# Reading a nanobody interface through its mutants

The starting design is a 124-residue nanobody (VHH) that sits with its binding loops against a largely helical target, the CTLH domain-containing protein of Acrocarpospora corrugata. All structures and binding outcomes here are a computer model's predictions, not measurements.

Target sequence: MAQDKAAEMLRNLVSFLRARSWNDSRRILDEHPELLYSAASDMLAIMIQDPQTTAMVYPGLSQAKRDPLLREHLGLLRRCREVGVGRAFAELEGR

Starting nanobody: QVQLQESGGGLVQPGGSLRLSCAASGRTFSTYAMGWFRQAPGKGREFVASIDWDGTDTDYTDSVKGRFTISRDNAKNTMYLQMNNLKPEDTATYYCARKKPGYKGFFVDSMEHWGQGTQVTVSS

Predicted complex (target, then binder):
Amino acid sequence: MAQDKAAEMLRNLVSFLRARSWNDSRRILDEHPELLYSAASDMLAIMIQDPQTTAMVYPGLSQAKRDPLLREHLGLLRRCREVGVGRAFAELEGR
Amino acid sequence: QVQLQESGGGLVQPGGSLRLSCAASGRTFSTYAMGWFRQAPGKGREFVASIDWDGTDTDYTDSVKGRFTISRDNAKNTMYLQMNNLKPEDTATYYCARKKPGYKGFFVDSMEHWGQGTQVTVSS
């Protein structure tokens, strides 16, 4: 029961990270709003410190490419809590 | 509707310099992030450098950091790649492309409107 819920959150977080577009990541966030809670961003912050785990999220990317992308997602989740989902995602335009 | 055309490639000795240009036709160069990619014989297309819409955020693959500089002139609808201290491993066809709006990262499948490419050959 507790392991199933943790595994479900991890799967949703990984889906959020692996989506090819920010629009798709926003849809995942809208469907799974628990990803906005500190537990999800704390989990991502811990994952970033473990290269073996991050290699499973982005197979085929070097550590040097994985780290900036993962930190961008972490920053985005934190920004969403500061300014709201709509503003945080709008700030990504032209990047 | 949007077309990109690279120019400025050529044959150069190791340690030499080249400046590549990517000229855009069409309306909307100035609102898009852009990238340079390269493809060596027998290899896939790989990321070289990226630049955001106003030129303030740039990134480079590790092997070119300190040697290559990406820039843009939105008034001329042109992006540039200044390549200094060229090495034989820089030999490739260089392509420019526009990032698809809303896509993450500068991966080949996140880019659109690829130019035809310009050949850079670094040989003694």
């Amino acid at each position: 029961m507790a392991q199933d819920k943790a595994a479900e959150m991890l799967r949703n977080l990984v889906s959020f990270l692996r989506a090819r577009s920010w629009n798709d990541s926003r849809r995942i966030l809208d469907e799974h709003p628990e990803l906005l809670y500190s537990a999800a961003s704390d989990m991502l912050a811990i994952m970033i410190q473990d290269p073996q785990t991050t290699a499973m999220v982005y197979p085929g990317l070097s550590q040097a490419k994985r780290d900036p992308l993962l930190r961008e997602h972490l920053g985005l989740l934190r920004r969403c809590r500061e300014v709201g989902v709509g503003r945080a995602f709008a700030e990504l335009e032209g990047r | 509707q949007v077309q990109l055309q690279e120019s400025g490639g050529g044959l150069v000795q190791p340690g030499g310099s080249l400046r590549l240009s990517c000229a855009a036709s069409g309306r909307t160069f100035s609102t898009y992030a852009m990238g340079w990619f390269r493809q060596a014989p027998g290899k896939g297309r790989e990321f070289v450098a990226s630049i955001d819409w106003d030129g303030t955020d740039t990134d480079y693959t590790d092997s070119v950091k300190g040697r290559f500089t990406i820039s843009r002139d939105n008034a001329k609808n042109t992006m540039y790649l200044q390549m200094n201290n060229l090495k034989p491993e820089d030999t490739a066809t260089y392509y420019c492309a526009r990032k698809k709006p809303g896509y993450k990262g500068f991966f080949v499948d996140s880019m659109e409107h690829w130019g035809q490419g310009t050949q850079v050959t670094v040989s003694s």

Residues are numbered sequentially along each chain, without an antibody numbering scheme.

One part of the nanobody holds the tail of the target chain. A33 in CDR1, D52 in CDR2 and K99 in CDR3 surround target R95, while W53 in CDR2 lies against target G94.

CDR3 supplies the remaining contacts. G102 and K104 meet the target stretch from A19 to W22, D109 forms a salt bridge with target R20, and F107 rests on target L61 and L69.

Each mutant is built from, and compared with, the template, meaning the best design so far.

## D57T

Problem: What happens when an aspartate in CDR2 becomes a neutral threonine?

Solution: D57T is predicted to be helpful, and the mutant becomes the template. D57 only grazes target R95, and T57 makes no lasting contact. The gains are next door, where binder D54 forms a salt bridge with R95 and binder T56 hydrogen-bonds to it. Removing one charge from this acidic loop may let its neighbors settle around the arginine.

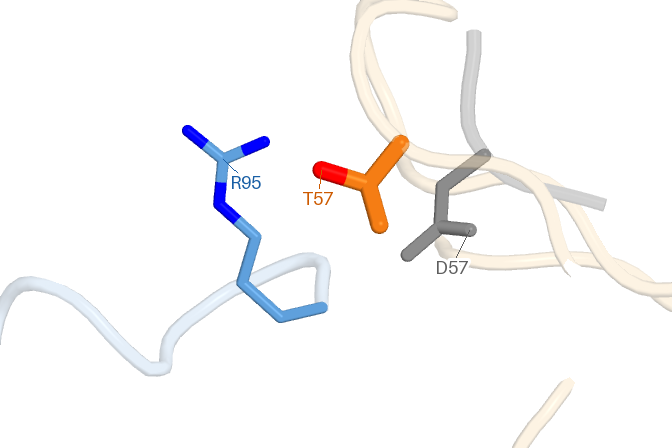
D57T is shown with target R95, the old side chain in gray, the new one in orange and the target in blue. Only one of the repeated predictions is pictured each time, with dashes for its possible hydrogen bonds; some don't hold up in repeat predictions, and the text doesn't count them.

## A33G

Problem: How does the design respond to the removal of one methyl group from CDR1?

Solution: Predicted affinity falls sharply with A33G, so the template stays. A33 lies against target R95, and with glycine the model finds no reliable placement for the nanobody. Glycine takes away a small nonpolar surface and loosens the backbone, either of which could unsettle the arginine's seat.

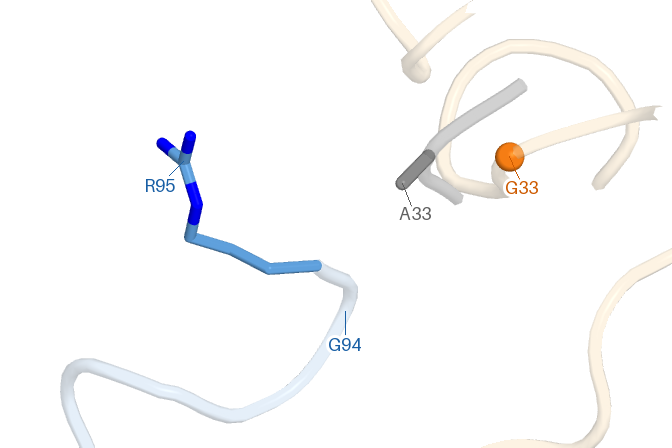
A33G is shown with target G94 and R95.

## D54W+K104S

Problem: What comes of a bulky tryptophan in CDR2 together with a short serine in CDR3?

Solution: D54W+K104S is predicted to be very harmful and is discarded. The mutant has no dependable binding mode. In the template, D54 pairs with target R95. K104 hydrogen-bonds to the target backbone at F16, A19 and R20 and to S25 and H73, while packing against A19 through W22 and H73. Tryptophan lacks the aspartate's charge and serine the lysine's reach, but this pair cannot show how the blame divides.

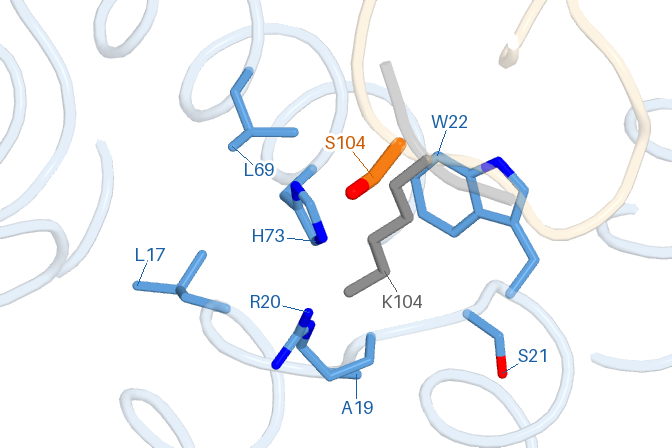
The K104S swap is shown with target L17, A19, R20, S21, W22, L69 and H73.

## K99Q+G102L

Problem: What if CDR3 trades a lysine for glutamine and a glycine for leucine?

Solution: K99Q+G102L brings a steep fall in predicted affinity, and neither swap is kept. The model cannot dock this mutant with confidence. In the template, K99 hydrogen-bonds to the backbone of target R95, and G102 makes a backbone-to-backbone hydrogen bond with target W22. Glutamine is shorter than lysine and uncharged, while leucine adds bulk and restricts the backbone. On this evidence, either could be responsible.

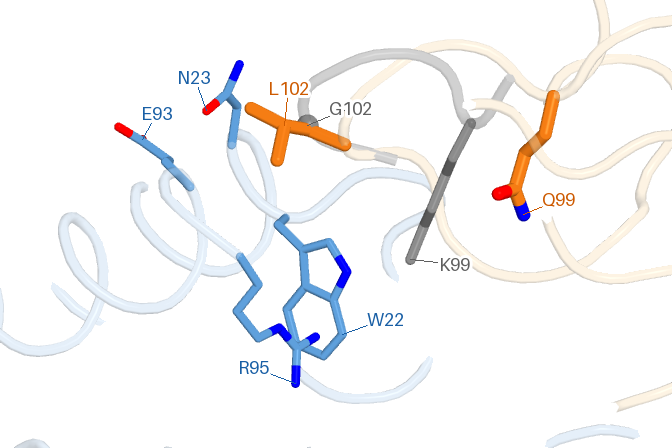
K99Q and G102L are shown with target W22, N23, E93 and R95.

## K99G+F107L

Problem: How do two smaller residues, glycine and leucine, fare in CDR3?

Solution: The template stands, because K99G+F107L is predicted to be severely harmful. No trustworthy complex emerges. Glycine has no side chain to repeat the bond from K99 to the backbone of target R95. Leucine stays hydrophobic but lacks the flat ring that F107 lays against target L61, K65 and L69. The two effects cannot be separated here.

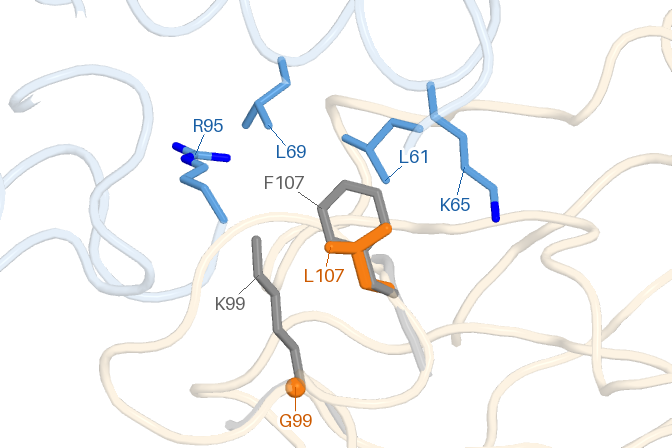
K99G+F107L, overlaid on the template's pose, is shown with target L61, K65, L69 and R95.

## A33S

Problem: What does an added hydroxyl do at position 33 of CDR1?

Solution: A33S is predicted to do great harm and is set aside. Where alanine packs against target R95, serine leaves the whole placement uncertain. Since glycine also fares badly, the site seems to need alanine's particular combination of small size and nonpolar surface.

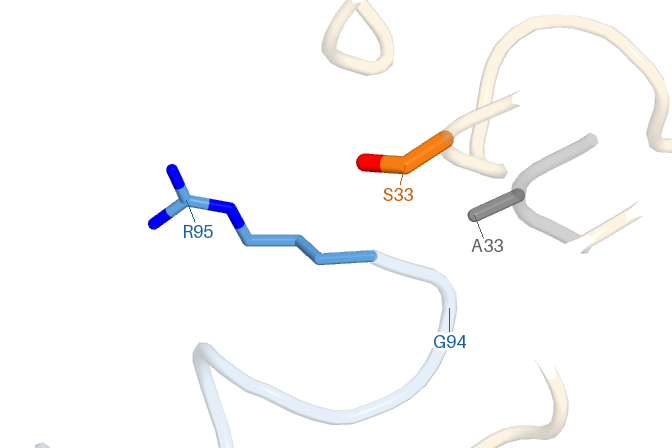
A33S is shown with target G94 and R95.

## D52G

Problem: What follows when another CDR2 aspartate is reduced to glycine?

Solution: Predicted affinity falls a long way with D52G, leaving the template unchanged. D52 packs against target R95 and forms a salt bridge with it, whereas G52 merely brushes target G94. Binder D54 and T56 lose their bonds to R95 too. This suggests that D52 helps position the arginine for its neighbors.

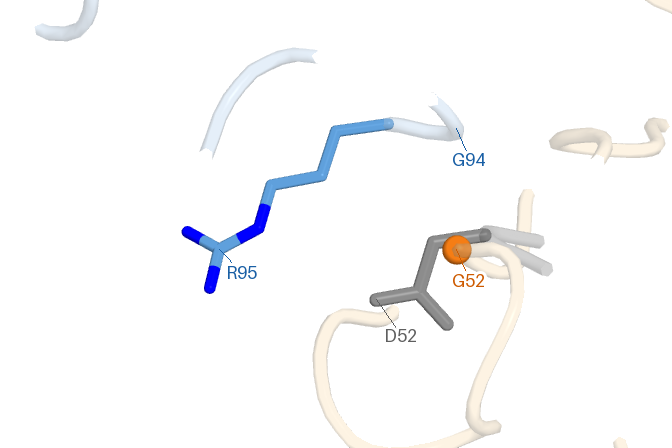
D52G is shown with target G94 and R95.

## W53K+S110L

Problem: What is the effect of lysine for tryptophan in CDR2, plus leucine for serine in CDR3?

Solution: Predicted affinity rises, and W53K+S110L is carried forward as the template. K53 keeps both the backbone hydrogen bond and the packing that W53 has with target G94. S110 has no regular partner, but L110 packs against target R20, and binder Y103 now lies against R20 and S21. Meanwhile, the salt bridges from binder D52 and D54 to target R95 drop out, as does the hydrogen bond from T56.

Arginine's hydrocarbon stem is a good surface for leucine, so the new packing may outweigh those losses. Neither swap is tested alone, however, so the credit belongs to the pair.

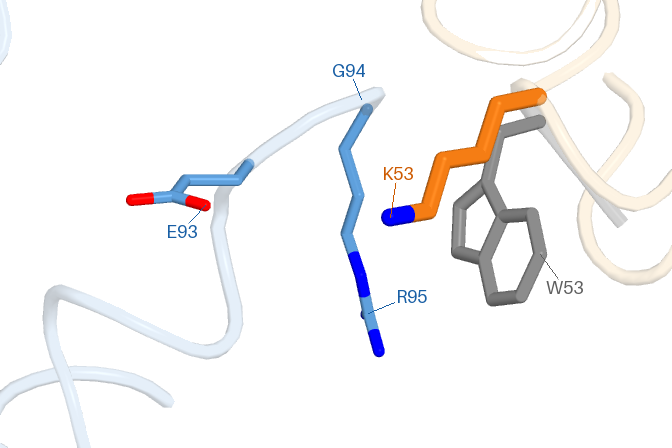
The W53K swap is shown with target E93, G94 and R95.

## D109E

Problem: What happens if an acidic side chain in CDR3 grows by one carbon?

Solution: D109E is predicted to be harmful and is not adopted. D109 forms a salt bridge with target R20, but E109 hardly reaches a contact with it, and binder L110 loses its packing there as well. The charge is the same, so the likely problem is geometry: the longer chain puts its carboxylate in a different place.

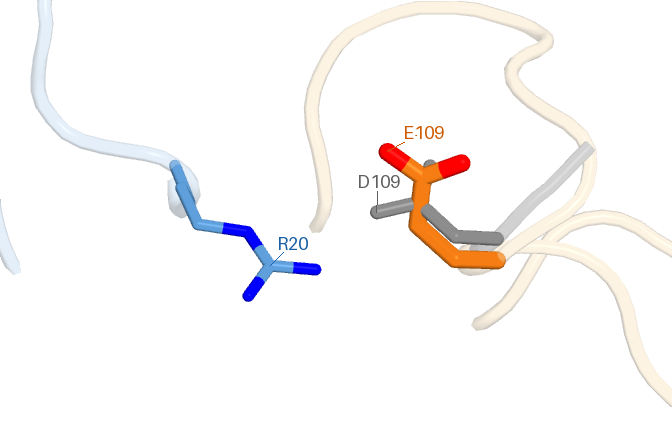
D109E is shown with target R20.

## G102L

Problem: How does leucine at position 102 of CDR3 fare as a single swap?

Solution: G102L is predicted to be helpful and joins the template. The backbone hydrogen bond to target W22 survives, and the new side chain packs against target L92 and E93. Leucine appears to fill space that glycine leaves empty. This points to K99Q as the trouble in K99Q+G102L, although that mutant comes from an earlier template.

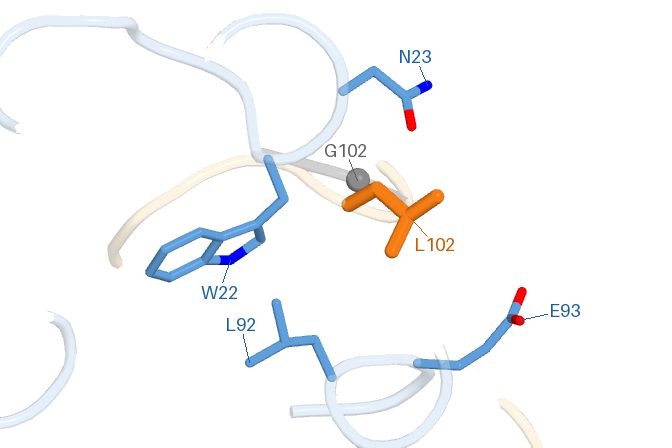
G102L is shown with target W22, N23, L92 and E93.

## K53R

Problem: What does exchanging one positive residue for another do in CDR2?

Solution: With K53R, predicted affinity falls, so the template keeps its lysine. Both residues pack against target G94 and make the same backbone hydrogen bond with it. The contacts do not explain the difference.

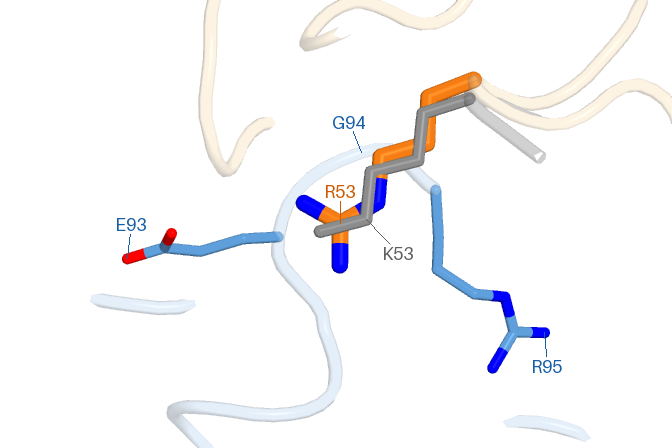
K53R is shown with target E93, G94 and R95.

## K104Y

Problem: How does an aromatic ring compare with lysine at position 104 of CDR3?

Solution: K104Y is predicted to be highly harmful and is dropped. The model no longer settles on a convincing complex. Lysine's slender chain runs past target A19 through W22, and its amine can donate several hydrogen bonds, which suits the backbone at F16 and A19. Tyrosine is broad and rigid, with a single hydroxyl, and probably cannot occupy the same niche.

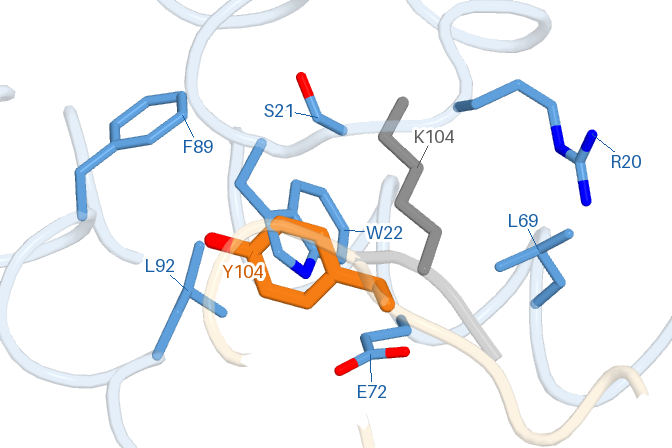
K104Y, overlaid on the template's pose, is shown with target R20, S21, W22, L69, E72, F89 and L92.

## F107W

Problem: What results from enlarging an aromatic side chain in CDR3?

Solution: A large fall in predicted affinity follows F107W, and the template is retained. F107 now rests on target L61, whereas the tryptophan mutant has no reliable docking position. Leucine here is also part of a poor mutant, so the site may favor phenylalanine's shape over hydrophobicity in general, though only tryptophan is tested alone.

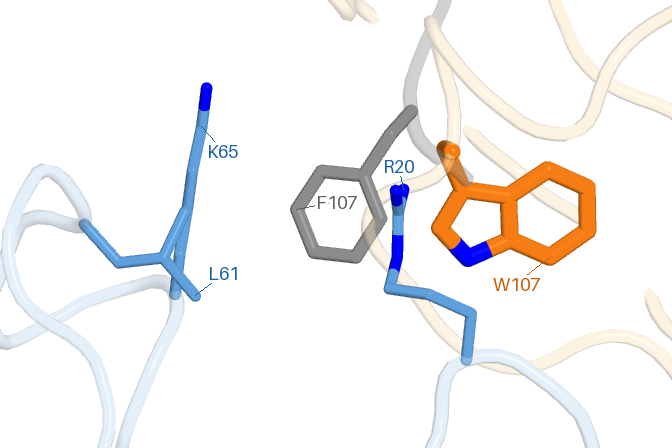
F107W, overlaid on the template's pose, is shown with target R20, L61 and K65.

## D109H

Problem: What if position 109 of CDR3 carries histidine instead?

Solution: D109H is predicted to be strongly harmful and goes no further. The salt bridge to target R20 gives way to a glancing contact, and binder Y103 and L110 both stop packing on that arginine. Alongside the milder loss with glutamate, this suggests that both negative charge and short length help hold R20 in place.

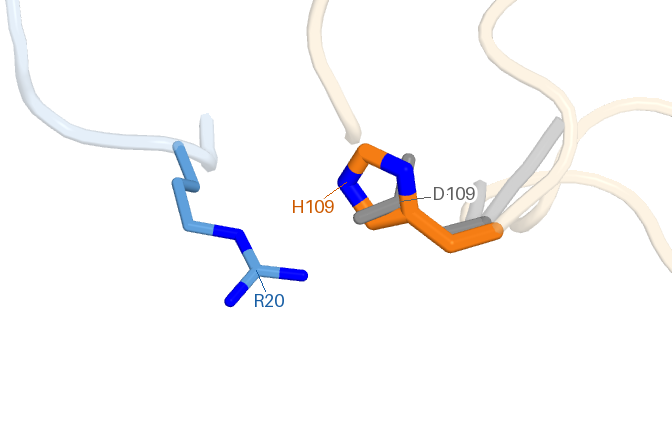
D109H is shown with target R20.

## K104E

Problem: What does reversing the charge at position 104 of CDR3 do?

Solution: Predicted affinity falls drastically for K104E, so lysine remains. The mutant yields no credible binding mode. Backbone carbonyls such as those of target F16 and A19 need a hydrogen-bond donor. Glutamate's carboxylate offers only acceptors and would probably be repelled.

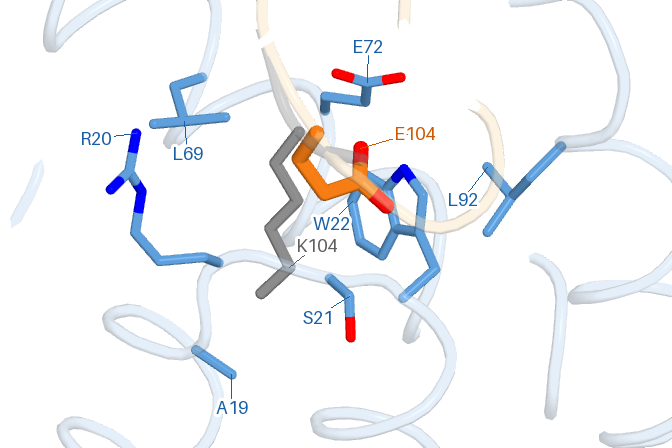
K104E, overlaid on the template's pose, is shown with target A19, R20, S21, W22, L69, E72 and L92.

## K104N

Problem: How does a neutral hydrogen-bond donor perform at the same position?

Solution: K104N is predicted to be very harmful, and the template is unaltered. The model cannot place this mutant securely. Asparagine can donate hydrogen bonds, but it is probably too short to span lysine's partners, from target F16 and A19 to S25 and H73. Taken together, the serine, tyrosine, glutamate and asparagine mutants suggest a need for a long, slim, positive side chain.

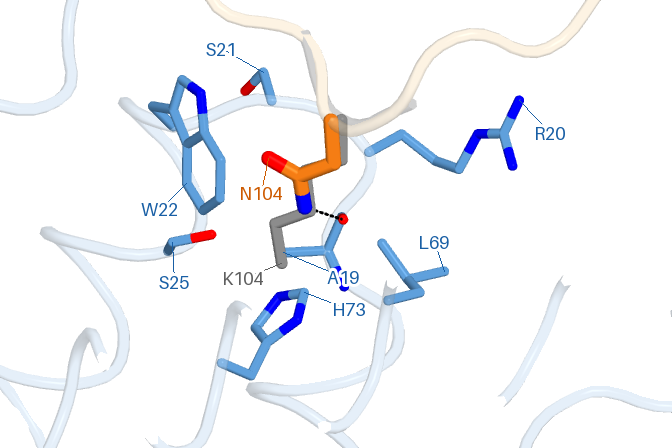
K104N is shown with target A19, R20, S21, W22, S25, L69 and H73.

## The resulting design

The best design is W53K+D57T+G102L+S110L. Its predicted binding is far better than that of the starting nanobody, and its interface is modelled with confidence. In this model, binder D52 and D54 again form salt bridges with target R95.

Final sequence: QVQLQESGGGLVQPGGSLRLSCAASGRTFSTYAMGWFRQAPGKGREFVASIDKDGTTTDYTDSVKGRFTISRDNAKNTMYLQMNNLKPEDTATYYCARKKPLYKGFFVDLMEHWGQGTQVTVSS

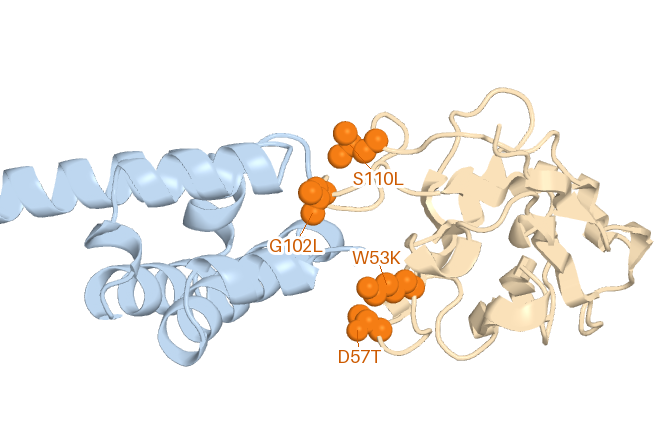
The final complex is shown with the target in pale blue, the binder in pale orange and the side chains that differ from the start as orange spheres.

## What this target wants from a binder

The predictions favor a binder that holds two target arginines and anchors a lysine in the target's A19 to W22 stretch. That anchor is K104, which bonds to the target backbone and to S25 and H73.

For target R95, they favor a small nonpolar A33 and an acidic D52, with D54 adding a salt bridge and K99 bonding to the backbone. The evidence for these last two comes only from paired swaps. Nearby, threonine is preferred to aspartate at binder position 57, and lysine to arginine at 53.

For target R20, they favor the short acid D109, flanked by packing from Y103 and L110. Hydrophobic contacts complete the interface, with L102 against target L92 and E93, and F107 against target L61.

The swaps to avoid are those that replace K104, remove or lengthen the acid at 109, strip the side chain from D52, enlarge F107, or turn A33 into glycine or serine. The predicted gains come from the edges of the interface, with these central residues left in place.